The target was an acylphosphatase from a Verrucomicrobiales bacterium, a small enzyme of the family that hydrolyses acyl phosphates.

Target sequence: MTKRIHVYFSGHVQGIGFRYSVKQLSLEFEVTGWVKNLPDGRVEMVAEGVNSELEAFQSAIPDAGLRRFIHKTDSNWSQGTGEFKGFEIVR

Its binding site took in the loop from Gln14 to Gly17, the following helix carrying Arg19 and Tyr20, and the stretch from Ala64 to Phe69, with Asn37, Pro39, Ile89 and Arg91 alongside. The binder, a 92-residue miniprotein, faced this surface with its third and fourth helices.

Starting design: QKIFLANISEEVKKKLLKEYKSIFDKNPELKKKLKNIVKESKTLKELNEKLAELRLEFKEFIVKANGGEVDPIVLAELFDDLVEEYVEEFFQ

Folding the sequences together gives this model.
């Protein structure tokens, strides 16, 4: 049962290797999707997988040495589509 | 003052990225430090802690070599791009 999370990270989240850390973490979970730097300074992520994998993946991001840079996280859950093959950085 | 940070054209952004990248390419020591951090870090936490330290040195070098203030959004994008590029190097 594939779910989707759509996440916005706010704070000092650009220029610190955030996209790379998210991409690398994604290799340790059964998740697909993407991560992108937005022009307004936020980082946007879409991820799909089973609920427990998405919860674990989302929780691991701050613990990868990023917590002090993240001021706010906005997450929205929805039904997954299965449309992604891997997890990619989008420019 | 803040005009430089707001609503710069995509064309200006690309030009500044090239200029700042060219400056970075002239510092083999800084390039080596970044590559070593990416290669030698054993956890993402260790990596991100070391990147935070290097980021300050990186910014200081680009500002000094540029001869003045730099666009902080463009500088951030360059640093992110460099980290990602060097990781791709080591996983290929």
């Amino acid at each position: 049962m594939t779910k989707r999370i759509h996440v916005y990270f706010s704070g000092h989240v650009q220029g610190i290797g955030f996209r790379y850390s998210v991409k690398q973490l994604s290799l340790e979970f059964e998740v697909t999707g993407w991560v992108k730097n937005l022009p307004d300074g936020r980082v946007e992520m879409v991820a799909e997988g089973v609920n427990s994998e998405l919860e674990a993946f989302q929780s691991a991001i701050p613990d990868a040495g990023l917590r002090r840079f993240i001021h706010k996280t906005d997450s929205n859950w929805s039904q997954g589509t299965g449309e992604f093959k891997g997890f990619e950085i989008v420019r | 003052q803040k005009i430089f940070l707001a609503n710069i054209s995509e064309e200006v952004k690309k030009k500044l990225l090239k200029e700042y990248k060219s400056i970075f390419d002239k510092n083999p020591e800084l390039k080596k430090k970044l590559k070593n951090i990416v290669k030698e870090s054993k956890t993402l936490k260790e990596l991100n802690e070391k990147l935070a330290e290097l980021r300050l040195e990186f910014k200081e070098f680009i500002v000094k070599a540029n001869g003045g203030e730099v666009d902080p959004i463009v500088l951030a994008e360059l640093f992110d791009d460099l980290v990602e590029e060097y990781v791709e190097e080591f996983f290929q």

Nothing was measured at the bench: the structures were predicted, and each outcome reflects a model's assessment of the interface. Every trial made one substitution in the binder and was compared with the working design, the best one up to that point.

The first trial was A52E, in the third helix, where alanine only grazed the target's Arg68 and Phe69. In the model, this made the binder stickier, and it was kept. The glutamate formed a salt bridge with Arg68, while the binder's Asn48 lost contact with the target's Leu66. The longer side chain may have helped by spanning the gap, so charge need not have been the reason.

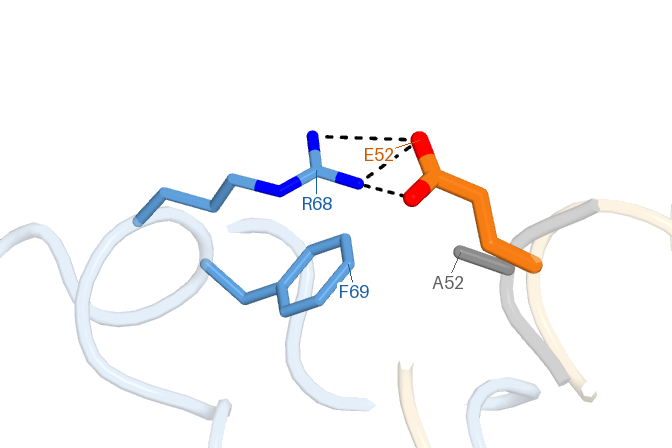
A52E beside Arg68 and Phe69, with the old side chain gray, the new one orange and the target's residues blue. Dashes in these pictures mark polar contacts in a single prediction; the text follows the consensus of the predictions, so the two can differ.

Next came D81E, in the fourth helix, at an aspartate that made salt bridges with the target's Arg19 and Arg91. After this substitution the binder was expected to bind tighter, so it joined the working design. Yet the glutamate simply rested against Arg91, with neither bridge retained. The contacts did not explain the gain.

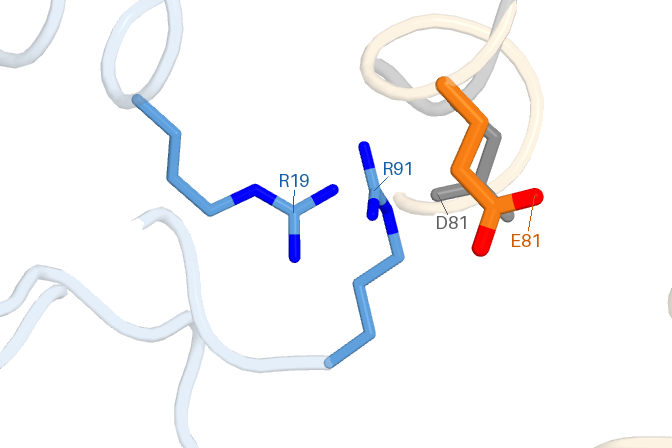
D81E with the target's Arg19 and Arg91.

D80S changed the neighbouring aspartate, which lay against the target's Gly15 and hydrogen-bonded to Asn37 and the backbone of Gly15, Ile16 and Gly17. Predicted affinity fell sharply, and Asp80 stayed. The model could no longer place the binder reliably. A loop like this can cradle an anion with its backbone amides, and a short, neutral serine was probably a poor stand-in for the carboxylate.

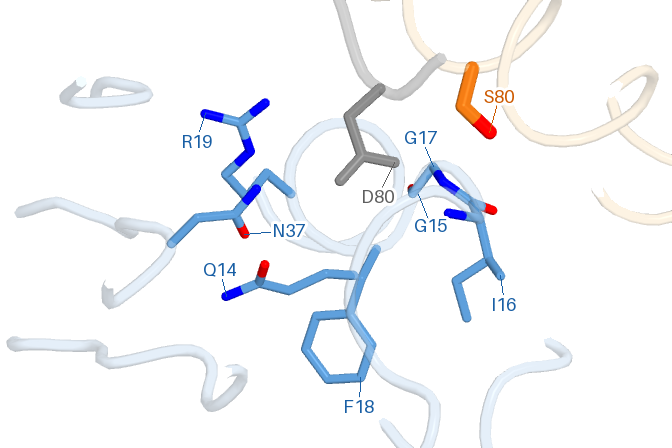
D80S with the target's Gln14 through Arg19 and Asn37.

I73K replaced a fourth-helix isoleucine that brushed the target's Gln14, Pro39 and Gly41. The modelled binder was no more or less sticky, and the substitution was not adopted. Lysine hydrogen-bonded to the backbone of Pro39, with small contact shifts along the binder's third helix. At such a peripheral position, the new bond may have been worth little more than the bonds to water it replaced.

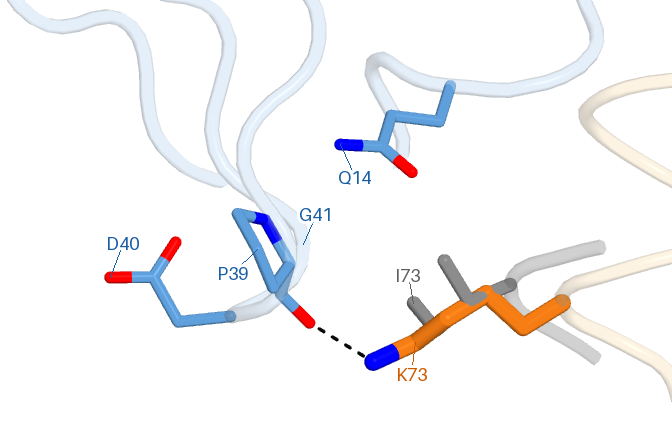
I73K near the target's Gln14, Pro39, Asp40 and Gly41.

V87A trimmed a valine, farther along the same helix, that sat against the target's Tyr20. The binder was predicted to hold more tightly, and the substitution was carried forward. Alanine still touched Tyr20. The smaller side chain may have let the helix settle more comfortably against the ring, and alanine also suits a helix better than branched valine does.

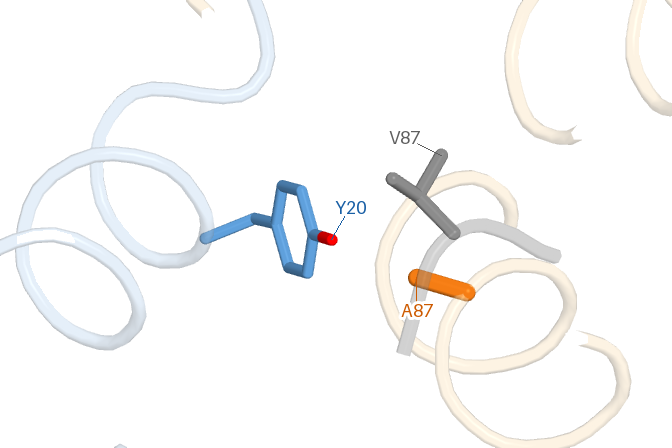
V87A against the target's Tyr20.

L44D put a charge in the third helix, where leucine nestled among the target's Tyr20, Ser21, Gln24, Leu25 and Ala64. Computed affinity dropped steeply, and the leucine was retained. Of those partners, aspartate reached only Ala64. Other contacts rearranged too, with the binder's Arg55 and Phe79 both leaving the target's Ile16. A short, charged group presumably could not cover this partly greasy patch and was costly to strip of water.

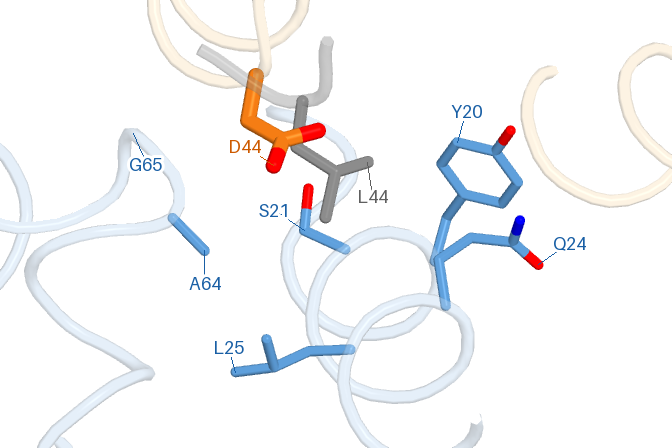
L44D among the target's Tyr20, Ser21, Gln24, Leu25, Ala64 and Gly65.

A76I enlarged a fourth-helix alanine lying against the target's Gln14. This rendered the binder much less sticky in the model, and it was set aside. Isoleucine touched both Gln14 and Gly15, but the binder's Glu77 lost its bonds to the target's Arg19 and Asn37, and the binder's Phe79 came off Gly15. The added bulk seemed to wedge the helix away from its other partners.

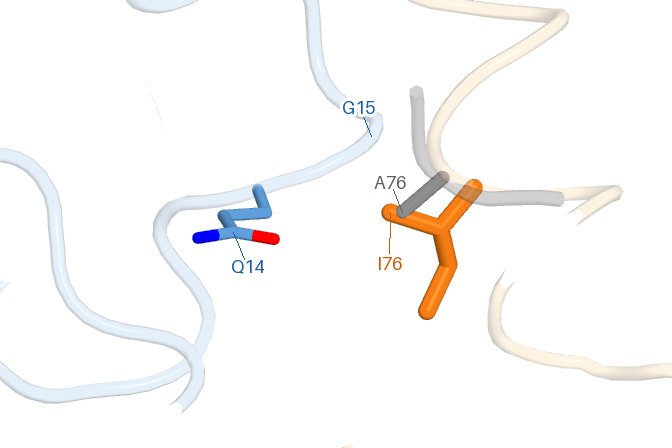
A76I beside the target's Gln14 and Gly15.

F79V shrank that phenylalanine, which covered the target's Gly15 and Ile16. The binder was then expected to bind more loosely, so Phe79 remained. Valine kept the contact with Gly15 but fell short of Ile16. The ring probably shielded this part of the loop better than a small, branched side chain could.

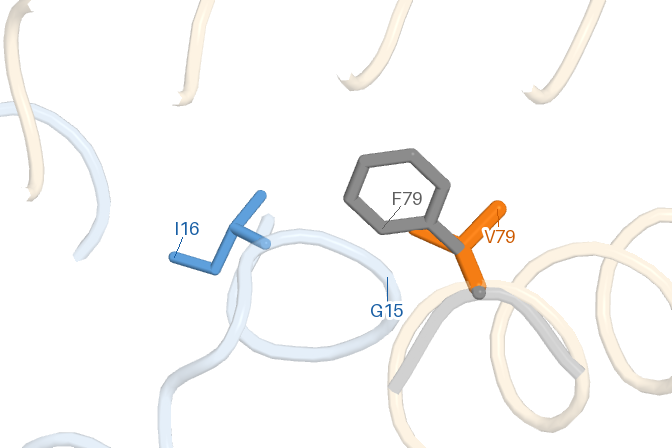
F79V with the target's Gly15 and Ile16.

E84K reversed the charge of a fourth-helix glutamate that lay against the target's Arg19, Tyr20 and Ile89 and made salt bridges with Arg19 and Arg91. Predicted affinity went down a long way, and the substitution was discarded. No dependable arrangement of the complex emerged. Most likely, lysine turned attraction to those arginines into repulsion.

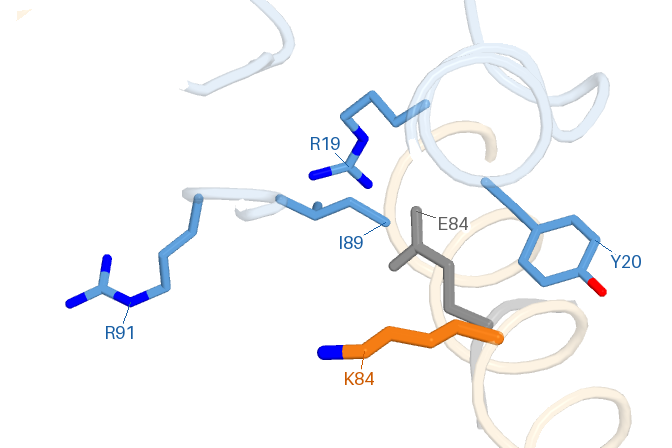
E84K among the target's Arg19, Tyr20, Ile89 and Arg91.

L47M exchanged a third-helix leucine that leaned on the target's Tyr20. The binder came out about as sticky as before in the prediction, and the working design kept leucine. Methionine made the same contact, suggesting that either of these similarly sized hydrophobic side chains could serve against the ring.

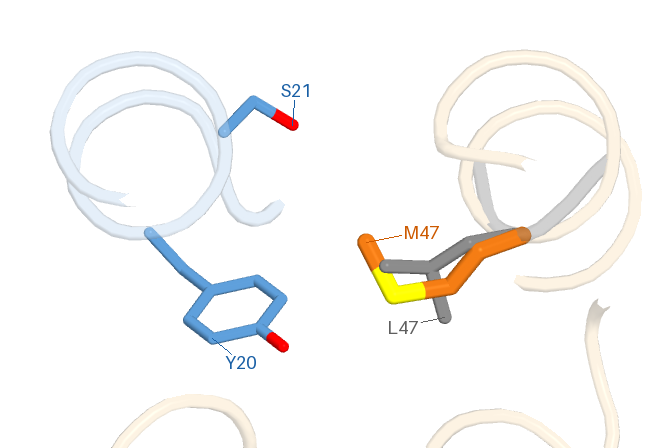
L47M beside the target's Tyr20 and Ser21.

E52K revisited the glutamate introduced earlier, which now paired with the target's Arg68 and touched Phe69. The binder was expected to bind much as before, and Glu52 stayed. This was despite lysine placing a positive charge close to Arg68. The salt bridge therefore seemed dispensable, and what glutamate and lysine share, a long, flexible side chain comfortable in a helix, may have mattered more.

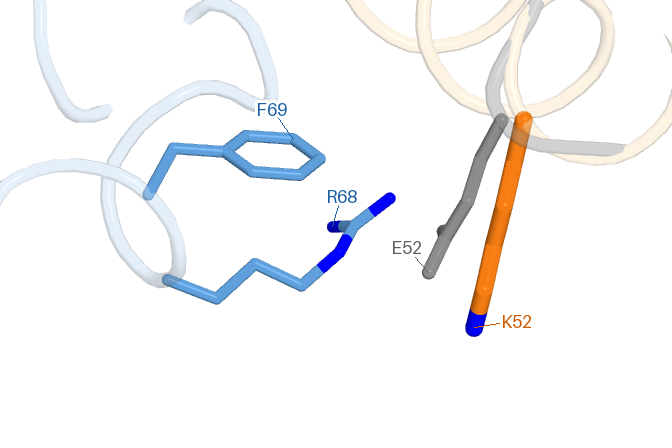
E52K with the target's Arg68 and Phe69.

R55M took the charge off a third-helix position where arginine lay against the target's Ile16 and Phe69. Predicted affinity rose, and methionine entered the working design. It only skimmed Gly15, but its neighbours shifted. The binder's Asn48 traded a hydrogen bond to the backbone of Ala64 for one to that of Ile16 and gained contact with Phe69, while the binder's Lys45 formed a backbone-to-backbone hydrogen bond with Ala64. The binder's Leu44 and Phe79 let go of Ala64 and Ile16, respectively. Removing a bulky cation from nonpolar surroundings may have allowed the helix to seat better.

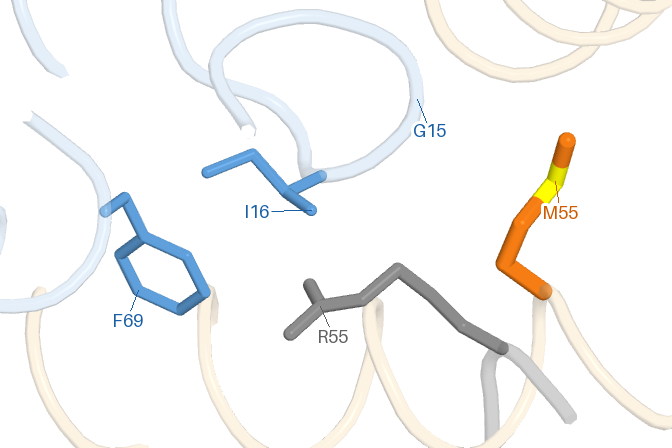
R55M near the target's Gly15, Ile16 and Phe69.

L44Y tried an aromatic ring in place of the leucine that by then touched the target's Ser21, Gln24 and Leu25. The modelled binder became less sticky, and leucine was kept. Tyrosine preserved those contacts, reached Ala64 and hydrogen-bonded to the backbone of Leu25, and a little new packing appeared elsewhere. These additions did not account for the loss, though with the aspartate result they suggested a preference for a medium-sized, wholly nonpolar side chain.

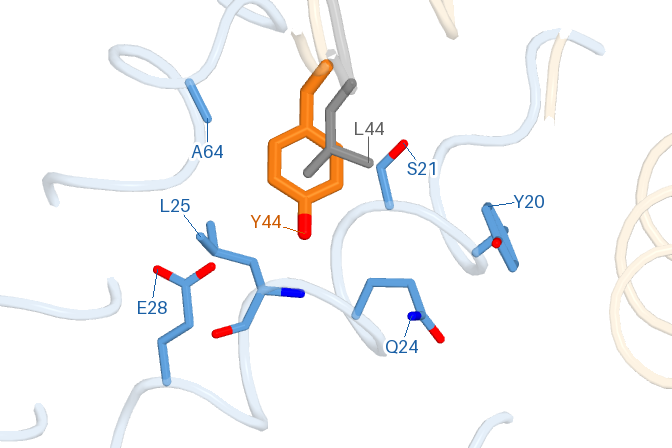
L44Y among the target's Tyr20, Ser21, Gln24, Leu25, Glu28 and Ala64.

E52D shortened the glutamate that bridged to the target's Arg68 and rested on Phe69, keeping its charge. The binder was predicted to bind far more loosely, and the substitution was dropped. The model found no convincing way to dock it. Since lysine had been tolerated, negative charge was evidently not enough. Aspartate's shorter reach and poorer fit in a helix were plausible causes.

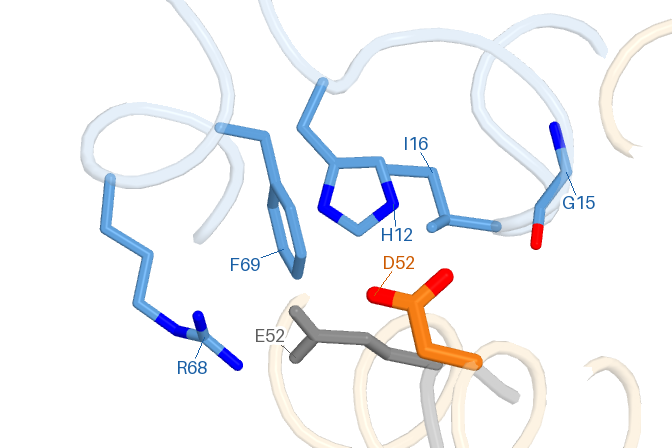
E52D, laid onto the earlier design's pose, with the target's His12, Gly15, Ile16, Arg68 and Phe69.

E77Q neutralized a fourth-helix glutamate that made a salt bridge with the target's Arg19 and a hydrogen bond with Asn37. Computed affinity declined greatly, so Glu77 remained. Glutamine instead lay against Gln14, hydrogen-bonding to it and to the backbone of the target's Leu38, while the target's Pro39 swapped contact with the binder's Ile73 for its Leu5. As the two side chains are nearly the same shape, the missing charge was the likely cause.

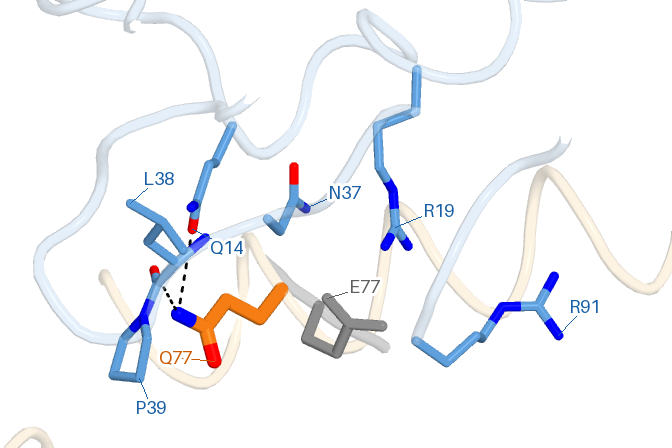
E77Q with the target's Gln14, Arg19, Asn37, Leu38, Pro39 and Arg91.

A87M lengthened the alanine that sat against the target's Tyr20. In the model this left the binder far less sticky, and alanine was retained. Methionine still touched Tyr20, so the contacts alone gave no explanation. Alanine had now outdone both valine and methionine, however, which pointed to limited room beside the ring.

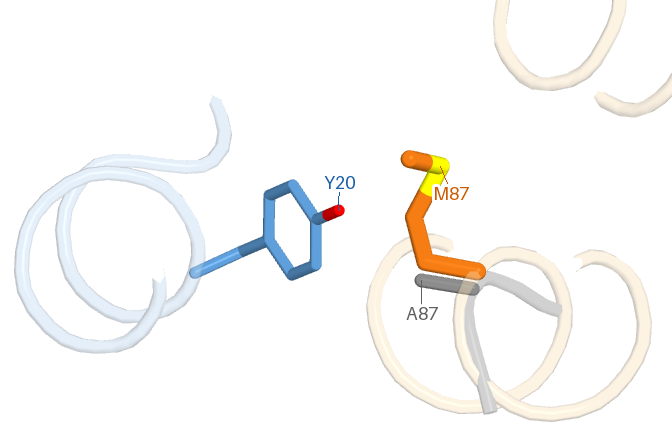
A87M against the target's Tyr20.

E77K placed a positive charge where glutamate engaged the target's Arg19 and Asn37. Afterwards the binder was expected to bind much more weakly, and the working design was unchanged. The predicted placement was too uncertain to read contacts from. Repulsion from Arg19 was plausible, and together with glutamine, lysine argued that this position needed an acid.

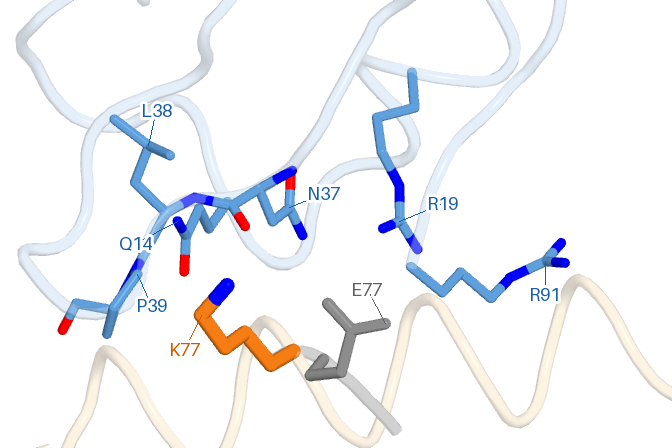
E77K, laid onto the earlier design's pose, with the target's Gln14, Arg19, Asn37, Leu38, Pro39 and Arg91.

K45Y replaced a third-helix lysine that lay on the target's Gly65 and shared a backbone hydrogen bond with Ala64. Predicted affinity plunged, and lysine stayed. The model gave no trustworthy pose for the complex. Tyrosine could in principle make the same backbone bond, so its rigid ring may have obstructed the close approach of the two chains.

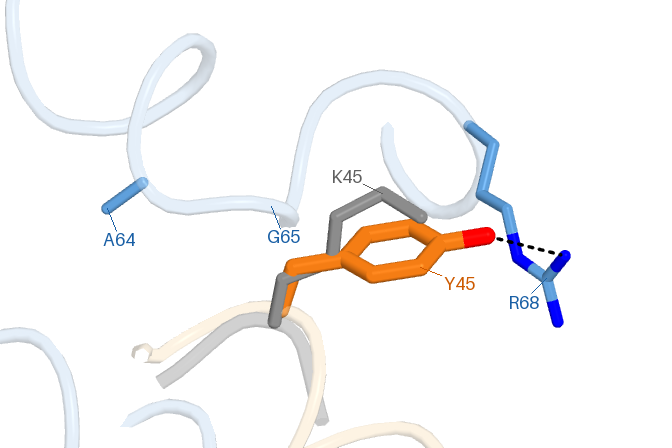
K45Y near the target's Ala64, Gly65 and Arg68.

The best design overall carried A52E, R55M, D81E and V87A. Its interface was modelled with confidence, and it was predicted to bind far better than the starting design.

Final design: QKIFLANISEEVKKKLLKEYKSIFDKNPELKKKLKNIVKESKTLKELNEKLEELMLEFKEFIVKANGGEVDPIVLAELFDELVEEYAEEFFQ

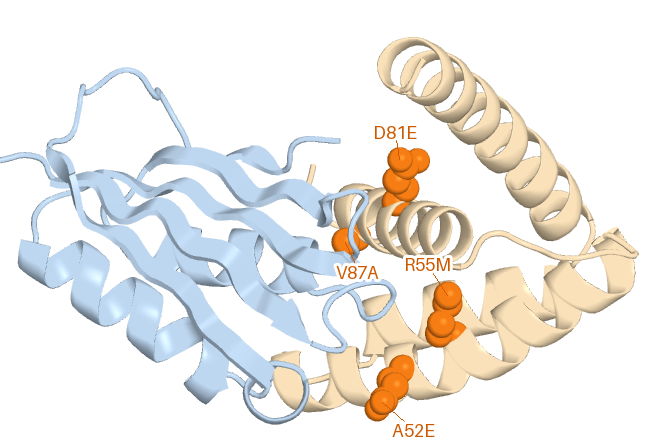
The final complex, with the target pale blue, the binder pale orange and the side chains that differ from the start as orange spheres.

For this target, the predictions favored an acidic face on the binder's fourth helix: Asp80 against the target's Gly15 to Gly17 backbone and Asn37, Glu77 at Arg19 and Asn37, and Glu84 at Arg19 and Arg91. Every replacement tried for those acids was heavily penalized. Glutamate was also preferred to aspartate at binder position 81, for reasons that remained unclear.

Around these, the predictions favored a close fit. The binder did best with alanine at 76 and 87, facing the target's Gln14 and Tyr20, phenylalanine at 79 over Gly15, and leucine at 44 against Ser21, Gln24 and Leu25. Methionine was preferred to arginine at binder position 55, and 52 took a long side chain of either charge. Leucine or methionine served at 47, and isoleucine or lysine at 73. The binder's Asn48 hydrogen-bonded to the target's Ile16 and Ser21 but was never varied. The changes to avoid, by these predictions, were losing the key acids, adding bulk at 76 or 87, shrinking 79, and placing aspartate at 44 or 52 or tyrosine at 44 or 45.